A glutamate sits in a loop just past a helix on hemolysin from Enterococcus faecalis, and both chains of our antibody Fv reach for it. Around it lie more acidic side chains, a few aromatic rings and some short stretches of strand.

The target: SNADEVENLYTQVADNEYLVQGRMLIDEFNEVFETDLHMSDVDTMAGYLITALGTIPDEGEKPSFEVGNIKLTAEEMEGTRLLVLRVHFYDEE

The starting Fv: VH: EVQLQQSGAELVKPGASVKLSCTASGFTITSVFVHWVKQRPEKGLEWIGRINPSSGEAKYDPKFQDKATITADTSSNTAYLQLSSLTSEDTAVYYCAGFRYGRSDYWGQGTTLTVSS VL: DIQMTQSPASLSASVGETVTITCRASGNILDRLAWYQQKQGKSPQLLVYNAKWLADGVPSRFSGSGSGTQYSLKINSLQPEDFGSYYCQHRGPSTRTFGGGTKLEIK

Here is the predicted structure of the unmutated complex.
């Protein structure tokens, strides 16, 4: 019921590839994708990526950050707010 | 070879406890959450719970909250399922499983637990 | 709190036929649904995740569909190796809930 009210936090768009809402909590991301992302004093996936990049991207720029086998891309900005991340999972070799 | 290897069959008496193991081979257990699944004879699958081996945090189906304890030892690359106060209803095959990014699955071969007087 | 109702409980079909197994959730599960195959005496294997995406190595004759509370697994051109049991599972935020299963027997 309340969990159902958070629909559209992420959408699969290709094999190994997702669009993820910036407001998605890191803990929610970890549960869905069974990952172990952590960052002190940061709660959301938007905050995670902005902090990891060290800068706020301009609209239209799509910088990426790789952590483990995960590539996070700043897919959609609204002003200084990161709305959507593109997430790509790579296979381990 | 990438696999989850489970401990051997157990025959135990009612009221006892048992600890089943699940060891990762060919990958590091911290790369997945480890899930435990119960299957009684001629019954379907039941999800018991899962652990994040990196943090040690476990979650359980409410039906198993007072029955099961899931732990992991990263130094031995092994996850464990402990079942307490065993009854005949605990007689089942127990599987461990990992799902890398939710899509690539690894399953143990299953451990048969028999609870009998 | 989500319950999964899977049907049919058993099904017989001939090689080459197309079969469909359905799964109904007691509430909207937002496509957070997986399908598993379990051959007799073996561990389960993932077939489909997120309702319609095939797991690695799964033949294209398998397909998942549905949304909201109603989901289906379709097996086109049934092969002898497809017999066994099939389970749906809701992958919820706190718990995971299997359906009751479908035993598929090949005539």
């Amino acid at each position: 019921s309340n969990a159902d009210e958070v629909e559209n936090l992420y959408t699969q768009v290709a094999d190994n590839e997702y669009l993820v809402q910036g407001r998605m909590l890191i803990d929610e991301f970890n549960e869905v994708f069974e990952t172990d992302l952590h960052m002190s004093d940061v709660d959301t996936m938007a905050g995670y990526l902005i902090t990891a990049l060290g800068t706020i991207p301009d609209e239209g720029e799509k910088p990426s950050f790789e952590v483990g086998n995960i590539k996070l891309t700043a897919e959609e900005m609204e002003g200084t707010r990161l709305l959507v991340l593109r997430v790509h999972f790579y296979d381990e070799e | 070879e990438v696999q989850l290897q489970q401990s051997g069959a157990e025959l135990v008496k009612p009221g006892a406890s048992v600890k089943l193991s699940c060891t990762a081979s060919g990958f590091t257990i911290t790369s997945v959450f480890v899930h435990w699944v119960k299957q009684r004879p001629e019954k379907g699958l039941e999800w018991i719970g899962r652990i994040n081996p990196s943090s040690g945090e476990a979650k359980y189906d409410p039906k198993f909250q007072d029955k099961a304890t899931i732990t992991a030892d990263t130094s031995s690359n092994t996850a464990y399922l402990q079942l307490s106060s065993l009854t005949s209803e605990d007689t089942a095959v127990y599987y461990c499983a990992g799902f890398r990014y939710g899509r690539s699955d690894y399953w143990g071969q299953g451990t048969t637990l028999t609870v009998s007087s | 709190d989500i319950q999964m109702t899977q049907s049919p409980a058993s099904l017989s079909a001939s090689v080459g036929e197309t079969v469909t197994i359905t799964c109904r959730a007691s509430g909207n599960i937002l496509d957070r649904l997986a399908w598993y195959q379990q051959k007799q005496g073996k561990s389960p294997q993932l077939l489909v995740y997120n309702a319609k995406w095939l797991a690695d190595g799964v033949p294209s004759r398998f397909s998942g569909s549905g949304s909201g509370t109603q989901y289906s697994l379709k097996i086109n051109s049934l092969q002898p190796e497809d017999f066994g049991s099939y389970y749906c599972q809701h992958r919820g935020p706190s718990t995971r809930t299997f359906g009751g299963g479908t035993k598929l027997e090949i005539k």

Numbering runs sequentially along each chain. Antibody residues carry VH or VL, and all others belong to the target. Every structure and binding verdict here is computed, not measured.

That glutamate is E34, met by VH F33, VH H35 and VL R96. Nearby, VH R50 and VH K59 form salt bridges with E31, while VL's CDR-L2 lies against the strand around Q12. Each step mutates the current lead, initially this Fv, and is compared with it.

Problem: VH F33, in CDR-H1, packs against E31 and E34. How does VH F33E affect the predicted favourability of binding?

Solution: It falls sharply, and the mutation is dropped. The model cannot place the variant with confidence. Trading a ring for a carboxylate beside the target's glutamates probably both removes packing and adds repulsion.

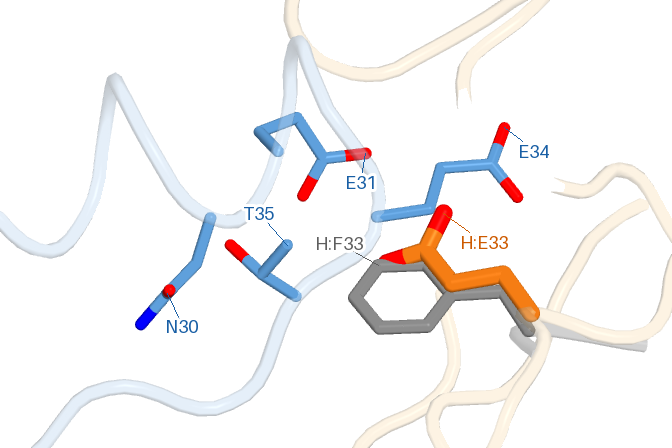
VH F33E laid onto the lead's pose near N30, E31, E34 and T35, with the old side chain gray, the new one orange and target residues blue. Here and below, any dashes link polar atoms that lie close in one sampled model; only those that persist from model to model count as bonds in the text.

Problem: VL N28 makes no lasting contact and VL L30 grazes E7. VL Y49, in the framework, packs against and hydrogen-bonds to Q12, while VL N50 bonds to Q12 and Y18. Does VL N28H/L30V/Y49K/N50V cost us any predicted binding?

Solution: Yes, a great deal, so the lead stays. No reliable pose emerges. Disrupting the hydrogen bonds around Q12 is a plausible cause, but no single mutation can be blamed.

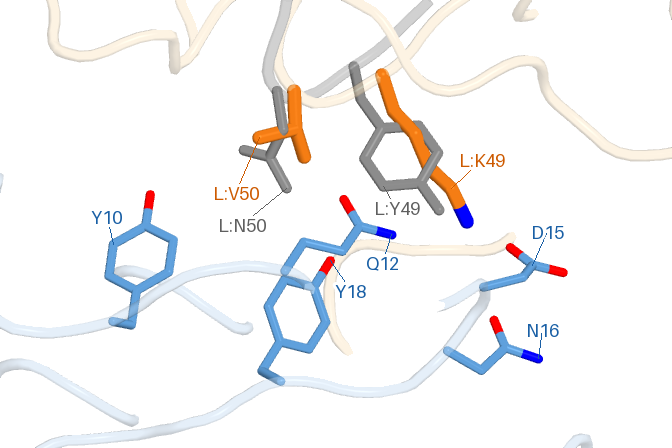
VL Y49K/N50V beside Y10, Q12, D15, N16 and Y18.

Problem: VL W53, in CDR-L2, lies across Q12, V13, A14 and D15. Does VL W53Y strengthen or weaken the modelled complex?

Solution: It weakens it, and the tryptophan stays. Tyrosine keeps the other contacts but loses V13, suggesting that this strand suits a broader ring. Farther off, VH N52 loses its hydrogen bond to D36, and VH E57 comes close to the like-charged E31.

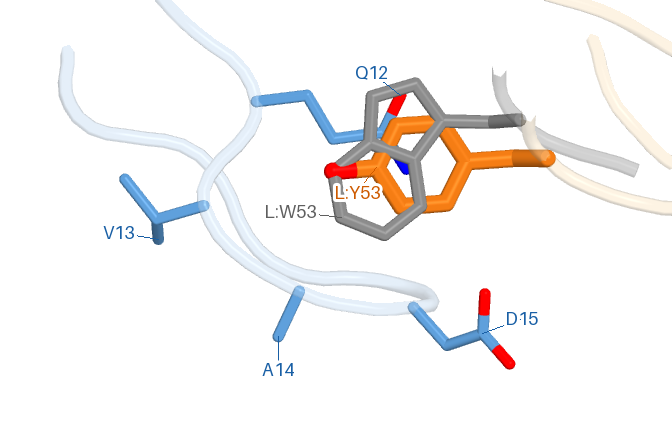
VL W53Y against Q12, V13, A14 and D15.

Problem: VL L30, in CDR-L1, only brushes E7. Is VL L30R predicted to be a gain-of-affinity mutation?

Solution: No, predicted affinity drops, and we keep leucine. The arginine packs against E7 and hydrogen-bonds to N8, and VH R100 gains a salt bridge with E92. Yet VH N52 again lets go of D36 and VH E57 approaches E31, which may outweigh those gains.

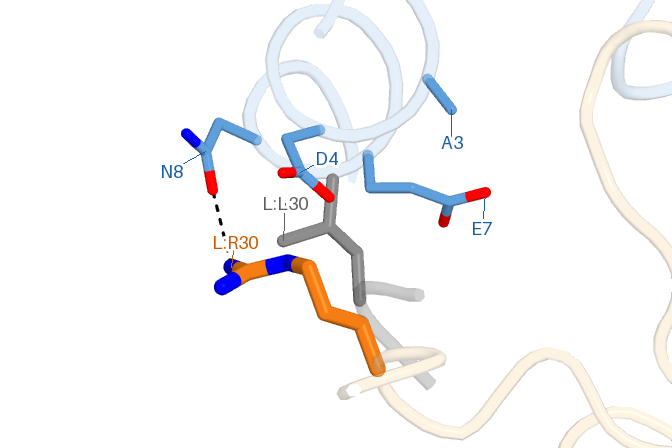
VL L30R near A3, D4, E7 and N8.

Problem: VH R103, in CDR-H3, hydrogen-bonds to N16 and forms a salt bridge with D91. What does VH R103K do to the computed favourability of binding?

Solution: It goes up, making this the current lead. Lysine keeps the bond to N16 but pairs with D15 in place of D91. The charge is unchanged, so the benefit probably comes from a compact amine fitting these neighbouring loop residues better.

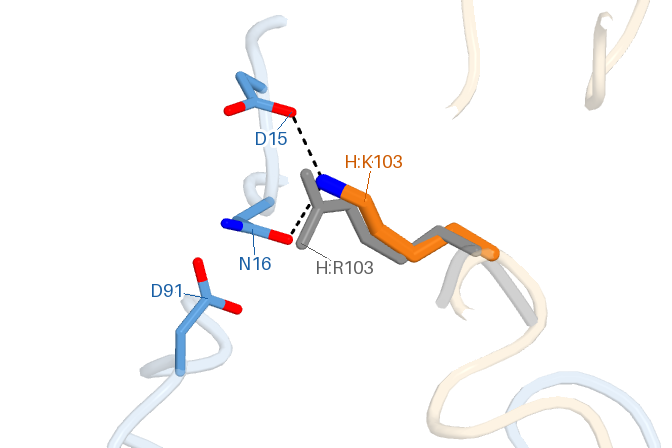
VH R103K with D15, N16 and D91.

Problem: In the current lead, VH F33 packs against N30, E31 and E34. VH Y101 rests on T35 and F89 and shares a backbone hydrogen bond with the target's F33. VL R32 packs against and bonds to Y10, and VL P93 grazes E31. Is there a predicted binding cost to VH F33W/Y101W with VL R32Y/P93S?

Solution: Yes, a heavy one, and the set is discarded. The model finds no convincing pose. Extra bulk in CDR-H3 or the loss of arginine at Y10 could be responsible, but this step cannot separate the causes.

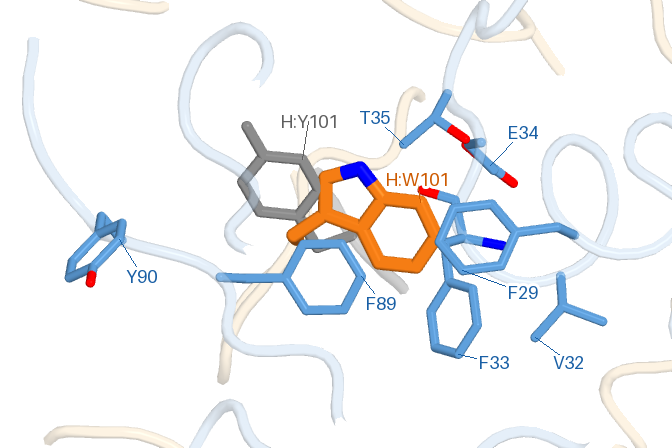
VH Y101W laid onto the lead's pose among the target's F29, V32, F33, E34, T35, F89 and Y90.

Problem: VH S31 and VH F99 skim E34, VH G102 skims the target's V32 and F33, and VH Y101 still rests on T35 and F89. Does VH S31T/F99L/Y101A/G102N make the predicted complex stronger or weaker?

Solution: Much weaker, so the lead is unchanged. VH A101 still touches F89 but loses T35 and the backbone bond, while the other new residues make glancing contact at most. VH F33 also slips off E31, and VL Y49 stops packing on Q12. Removing the large side chain at VH 101 may contribute, though it is not tested alone.

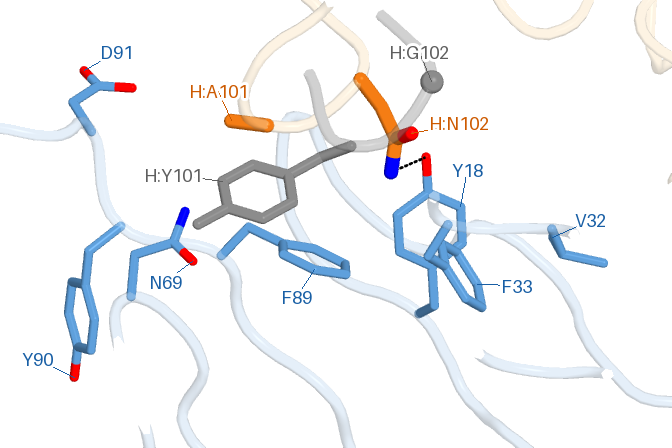
VH Y101A/G102N near the target's Y18, V32, F33, F89 and D91.

Problem: VH F99, at the base of CDR-H3, lightly touches E34. Does VH F99L alone raise predicted affinity?

Solution: No, predicted affinity is about the same, and phenylalanine stays. Leucine packs against E34, which gains backbone hydrogen bonds from VH Y101 and VH G102. However, VH H35 loses E34 and VH F33 loses E31, so the changes seem to cancel. The previous step's loss therefore probably involves its other mutations.

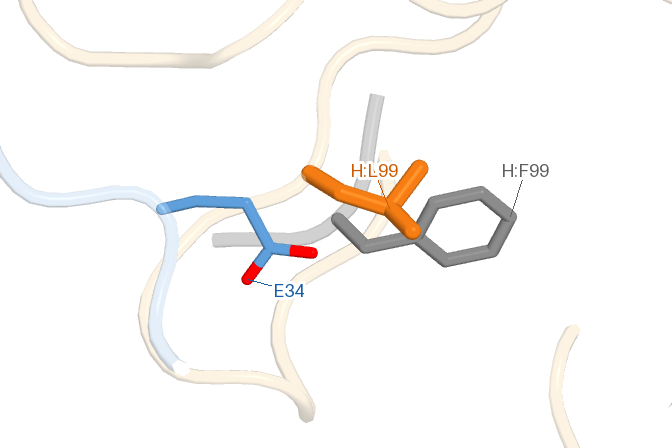
VH F99L next to E34.

Problem: VH F33 covers N30, E31 and E34 at the end of the target's helix. How does modelled binding respond to VH F33W alone?

Solution: It becomes more favourable, and this variant takes over as the current lead. Tryptophan touches the same residues, so the likely advantage is fuller coverage by a larger ring. This mutation was also in the discarded set with VH Y101W, a reminder that a poor combination can hide a useful change.

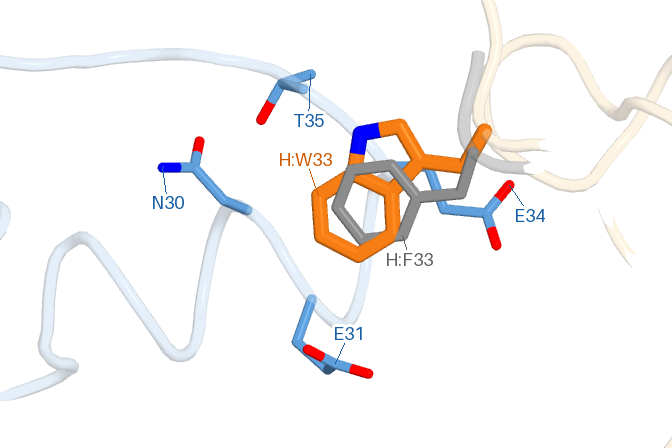
VH F33W against N30, E31, E34 and T35.

Problem: VH S54, in CDR-H2, hydrogen-bonds to D36. Do we give up any predicted binding with VH S54K?

Solution: No, predicted binding holds, but without a gain we keep serine. Lysine only brushes D36 and forms no salt bridge. The serine's bond looks dispensable, and a positive charge near an acid is evidently not enough to help.

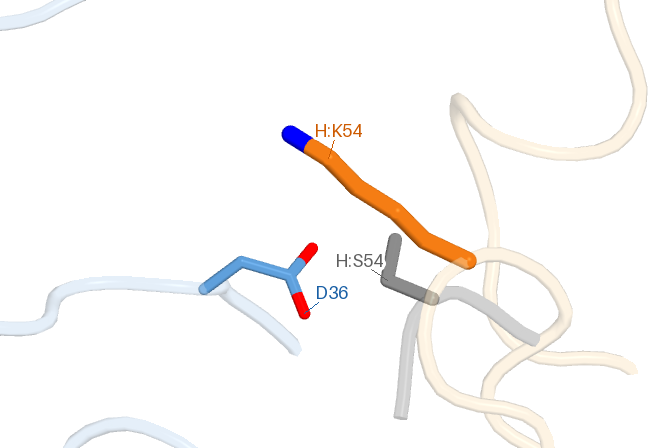
VH S54K beside D36.

Problem: VL P93, in CDR-L3, makes slight contact with E31. Does VL P93T tighten or loosen the modelled complex?

Solution: Neither, to any clear degree, so the lead stands. Threonine grazes D4, V6, E7, E31 and V32, while VH R100 picks up Y90 and D91 and VL L30 packs on E7. These added contacts apparently amount to little.

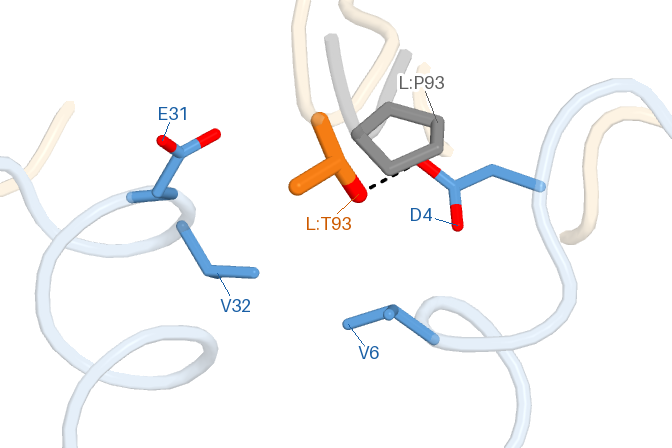
VL P93T near D4, V6, E31 and V32.

Problem: In the current lead, VH Y101 packs against F89, VH G102 and VH S104 have no stable contacts, and VL P93 grazes E31. Is VH Y101R/G102Q/S104N with VL P93L a predicted gain in affinity?

Solution: Yes, predicted affinity improves, and the whole set enters the current lead. VH R101 packs against F89 and D91 and forms a salt bridge with D91, the acid left behind by VH R103K. VH Q102 hydrogen-bonds to Y18 and lies against the target's F33. VL L93 settles on E28 and E31 in the helix, while VH N104 remains unengaged. Long side chains that combine packing with a polar tip seem to suit this patch of rings and acids, but the credit belongs to the set.

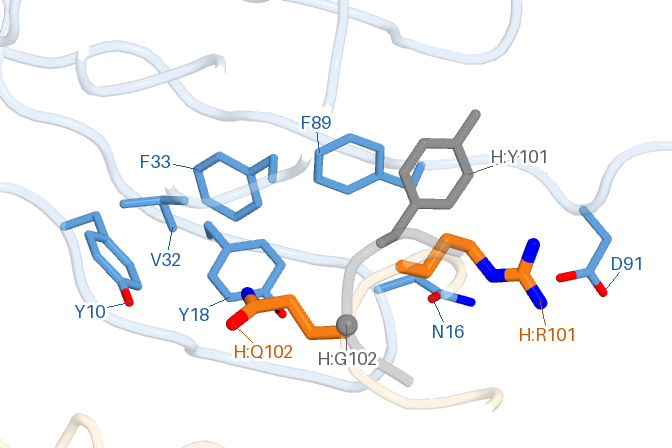
VH Y101R/G102Q among the target's Y10, N16, Y18, V32, F33, F89 and D91.

Problem: VL Y49 packs against Q12 and hydrogen-bonds to it. How does VL Y49E change the predicted favourability of binding?

Solution: It goes down, and tyrosine stays. Glutamate only skims Q12 and Y18. CDR-H3 contacts also rearrange: VH Q102 loses Y18 and the target's F33, and the D91 salt bridge passes from VH R101 to VH K103. Losing the ring, or placing an acid near D15, could explain the decline.

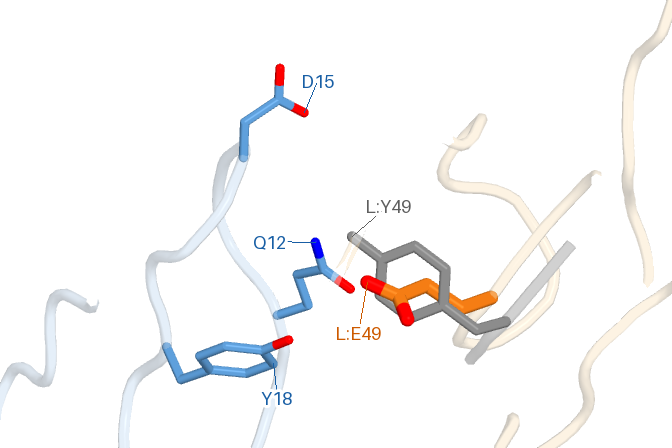
VL Y49E near Q12, D15 and Y18.

Problem: VH W33 packs against N30, E31 and E34. Does the reversion VH W33F carry a predicted cost in binding?

Solution: Yes, predicted binding suffers, so tryptophan is retained. Phenylalanine reaches the same residues, though VL R32 loses a hydrogen bond to Y10. The larger ring has now come out ahead in two backgrounds, which supports the idea that coverage matters here.

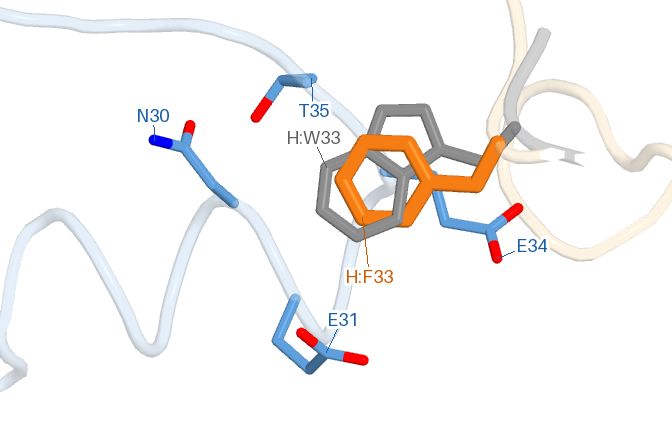
VH W33F against N30, E31, E34 and T35.

Problem: VL L30 brushes V6 and N8, and VL R32 packs against Y10 and bonds to its side chain and backbone. VL Y49 holds Q12, and VL L93 rests on E28 and E31. Does VL L30Y/R32G/Y49W/L93D strengthen or weaken the predicted complex?

Solution: It weakens it greatly, and none of it is kept. The pose becomes too uncertain to read. Glycine cannot reproduce arginine's hold on Y10, and aspartate would face the helix's glutamates, but these remain suspects only.

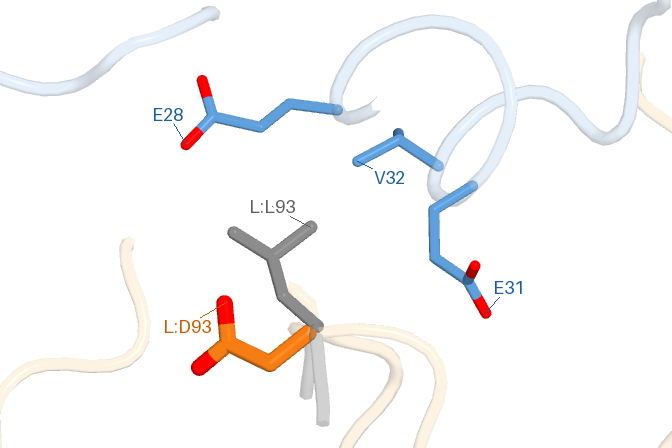
VL L93D laid onto the lead's pose beside E28, E31 and V32.

Problem: VL Y49 offers Q12 both a ring to pack against and a hydrogen bond. Does VL Y49F improve computed affinity?

Solution: No, computed affinity is essentially unchanged, and the lead stays. Phenylalanine loses the bond and only grazes Q12 and Y18, much as glutamate did, so these contacts do not explain why the two differ. A neutral ring probably matters more than the hydroxyl.

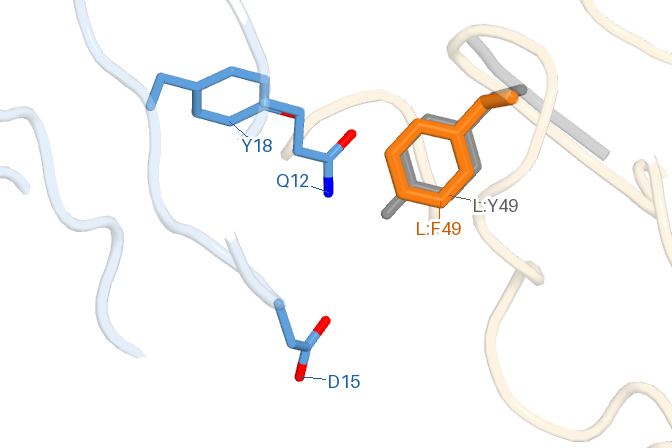
VL Y49F near Q12, D15 and Y18.

Problem: VL N28 skims V6, and VL L30 skims V6 and N8. VL W53 covers Q12, V13 and A14, and VL L93 packs against E28 and E31. What happens to the predicted favourability of binding with VL N28S/L30F/W53I/L93F?

Solution: It drops steeply, and the set is rejected. The pose shifts, with VL F30 packing on D4 and E7, VL F93 adding A3, V6 and V32, and VL R32 pairing with E7. Meanwhile VL S28 makes no lasting contact, VL I53 merely brushes Q12, VL Y49 stops packing there, and VH Q102 leaves the target's F33. Contacts near the target's N-terminus seem a poor exchange for the strand, consistent with VL W53Y, though no mutation is isolated here.

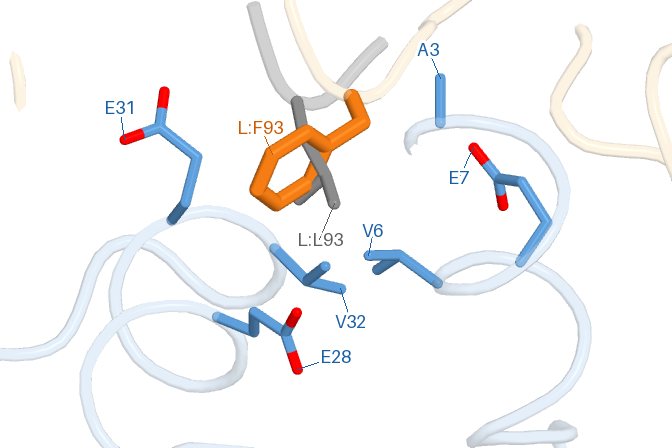
VL L93F among A3, V6, E7, E28, E31 and V32.

The best design overall carries VH F33W/Y101R/G102Q/R103K/S104N and VL P93L. It is predicted to bind far better than the starting Fv, with a confidently modelled interface.

Its sequence: VH: EVQLQQSGAELVKPGASVKLSCTASGFTITSVWVHWVKQRPEKGLEWIGRINPSSGEAKYDPKFQDKATITADTSSNTAYLQLSSLTSEDTAVYYCAGFRRQKNDYWGQGTTLTVSS VL: DIQMTQSPASLSASVGETVTITCRASGNILDRLAWYQQKQGKSPQLLVYNAKWLADGVPSRFSGSGSGTQYSLKINSLQPEDFGSYYCQHRGLSTRTFGGGTKLEIK

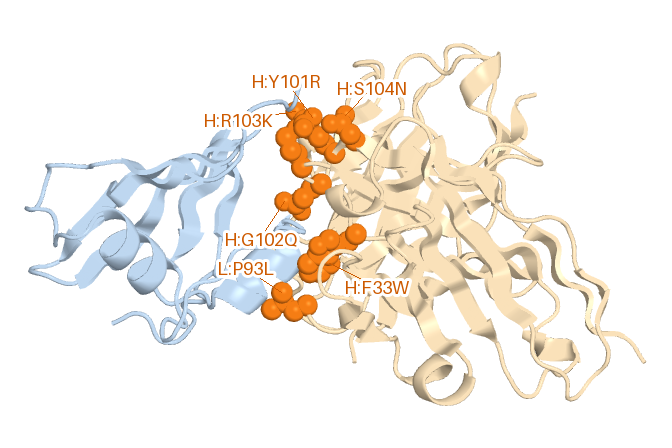
The whole final complex, with the target pale blue, the Fv pale orange and side chains that differ from the start shown as orange spheres.

The predictions favour a binder that meets this target's acids with well-placed positive charges: VH R50 and VH K59 at E31, VL R96 at E34, VH R100 at E92, VH R101 at D91 and VH K103 at D15. Of these, only the lysine at VH 103 is tested alone, where it outperforms arginine. Hydrogen bonds from VH H35 to E34, VH N52 to D36, VL N50 to Q12 and Y18, and VL R32 to Y10 complete the polar framework.

They also favour broad rings, with tryptophan at VH 33 over the end of the helix and at VL 53 along the strand, and tyrosine or phenylalanine at VL 49. Glutamine at VH 102 and leucine at VL 93 add packing as part of the set with VH R101. VH 54 and VH 99 tolerate the alternatives tried.

The changes to avoid, on these predictions, are acids at VH 33 or VL 49, smaller rings in place of either tryptophan, and arginine at VL 30. Be wary, too, of combinations that disturb the hold on Y10 and Q12, even when they add contacts at the edge of the site.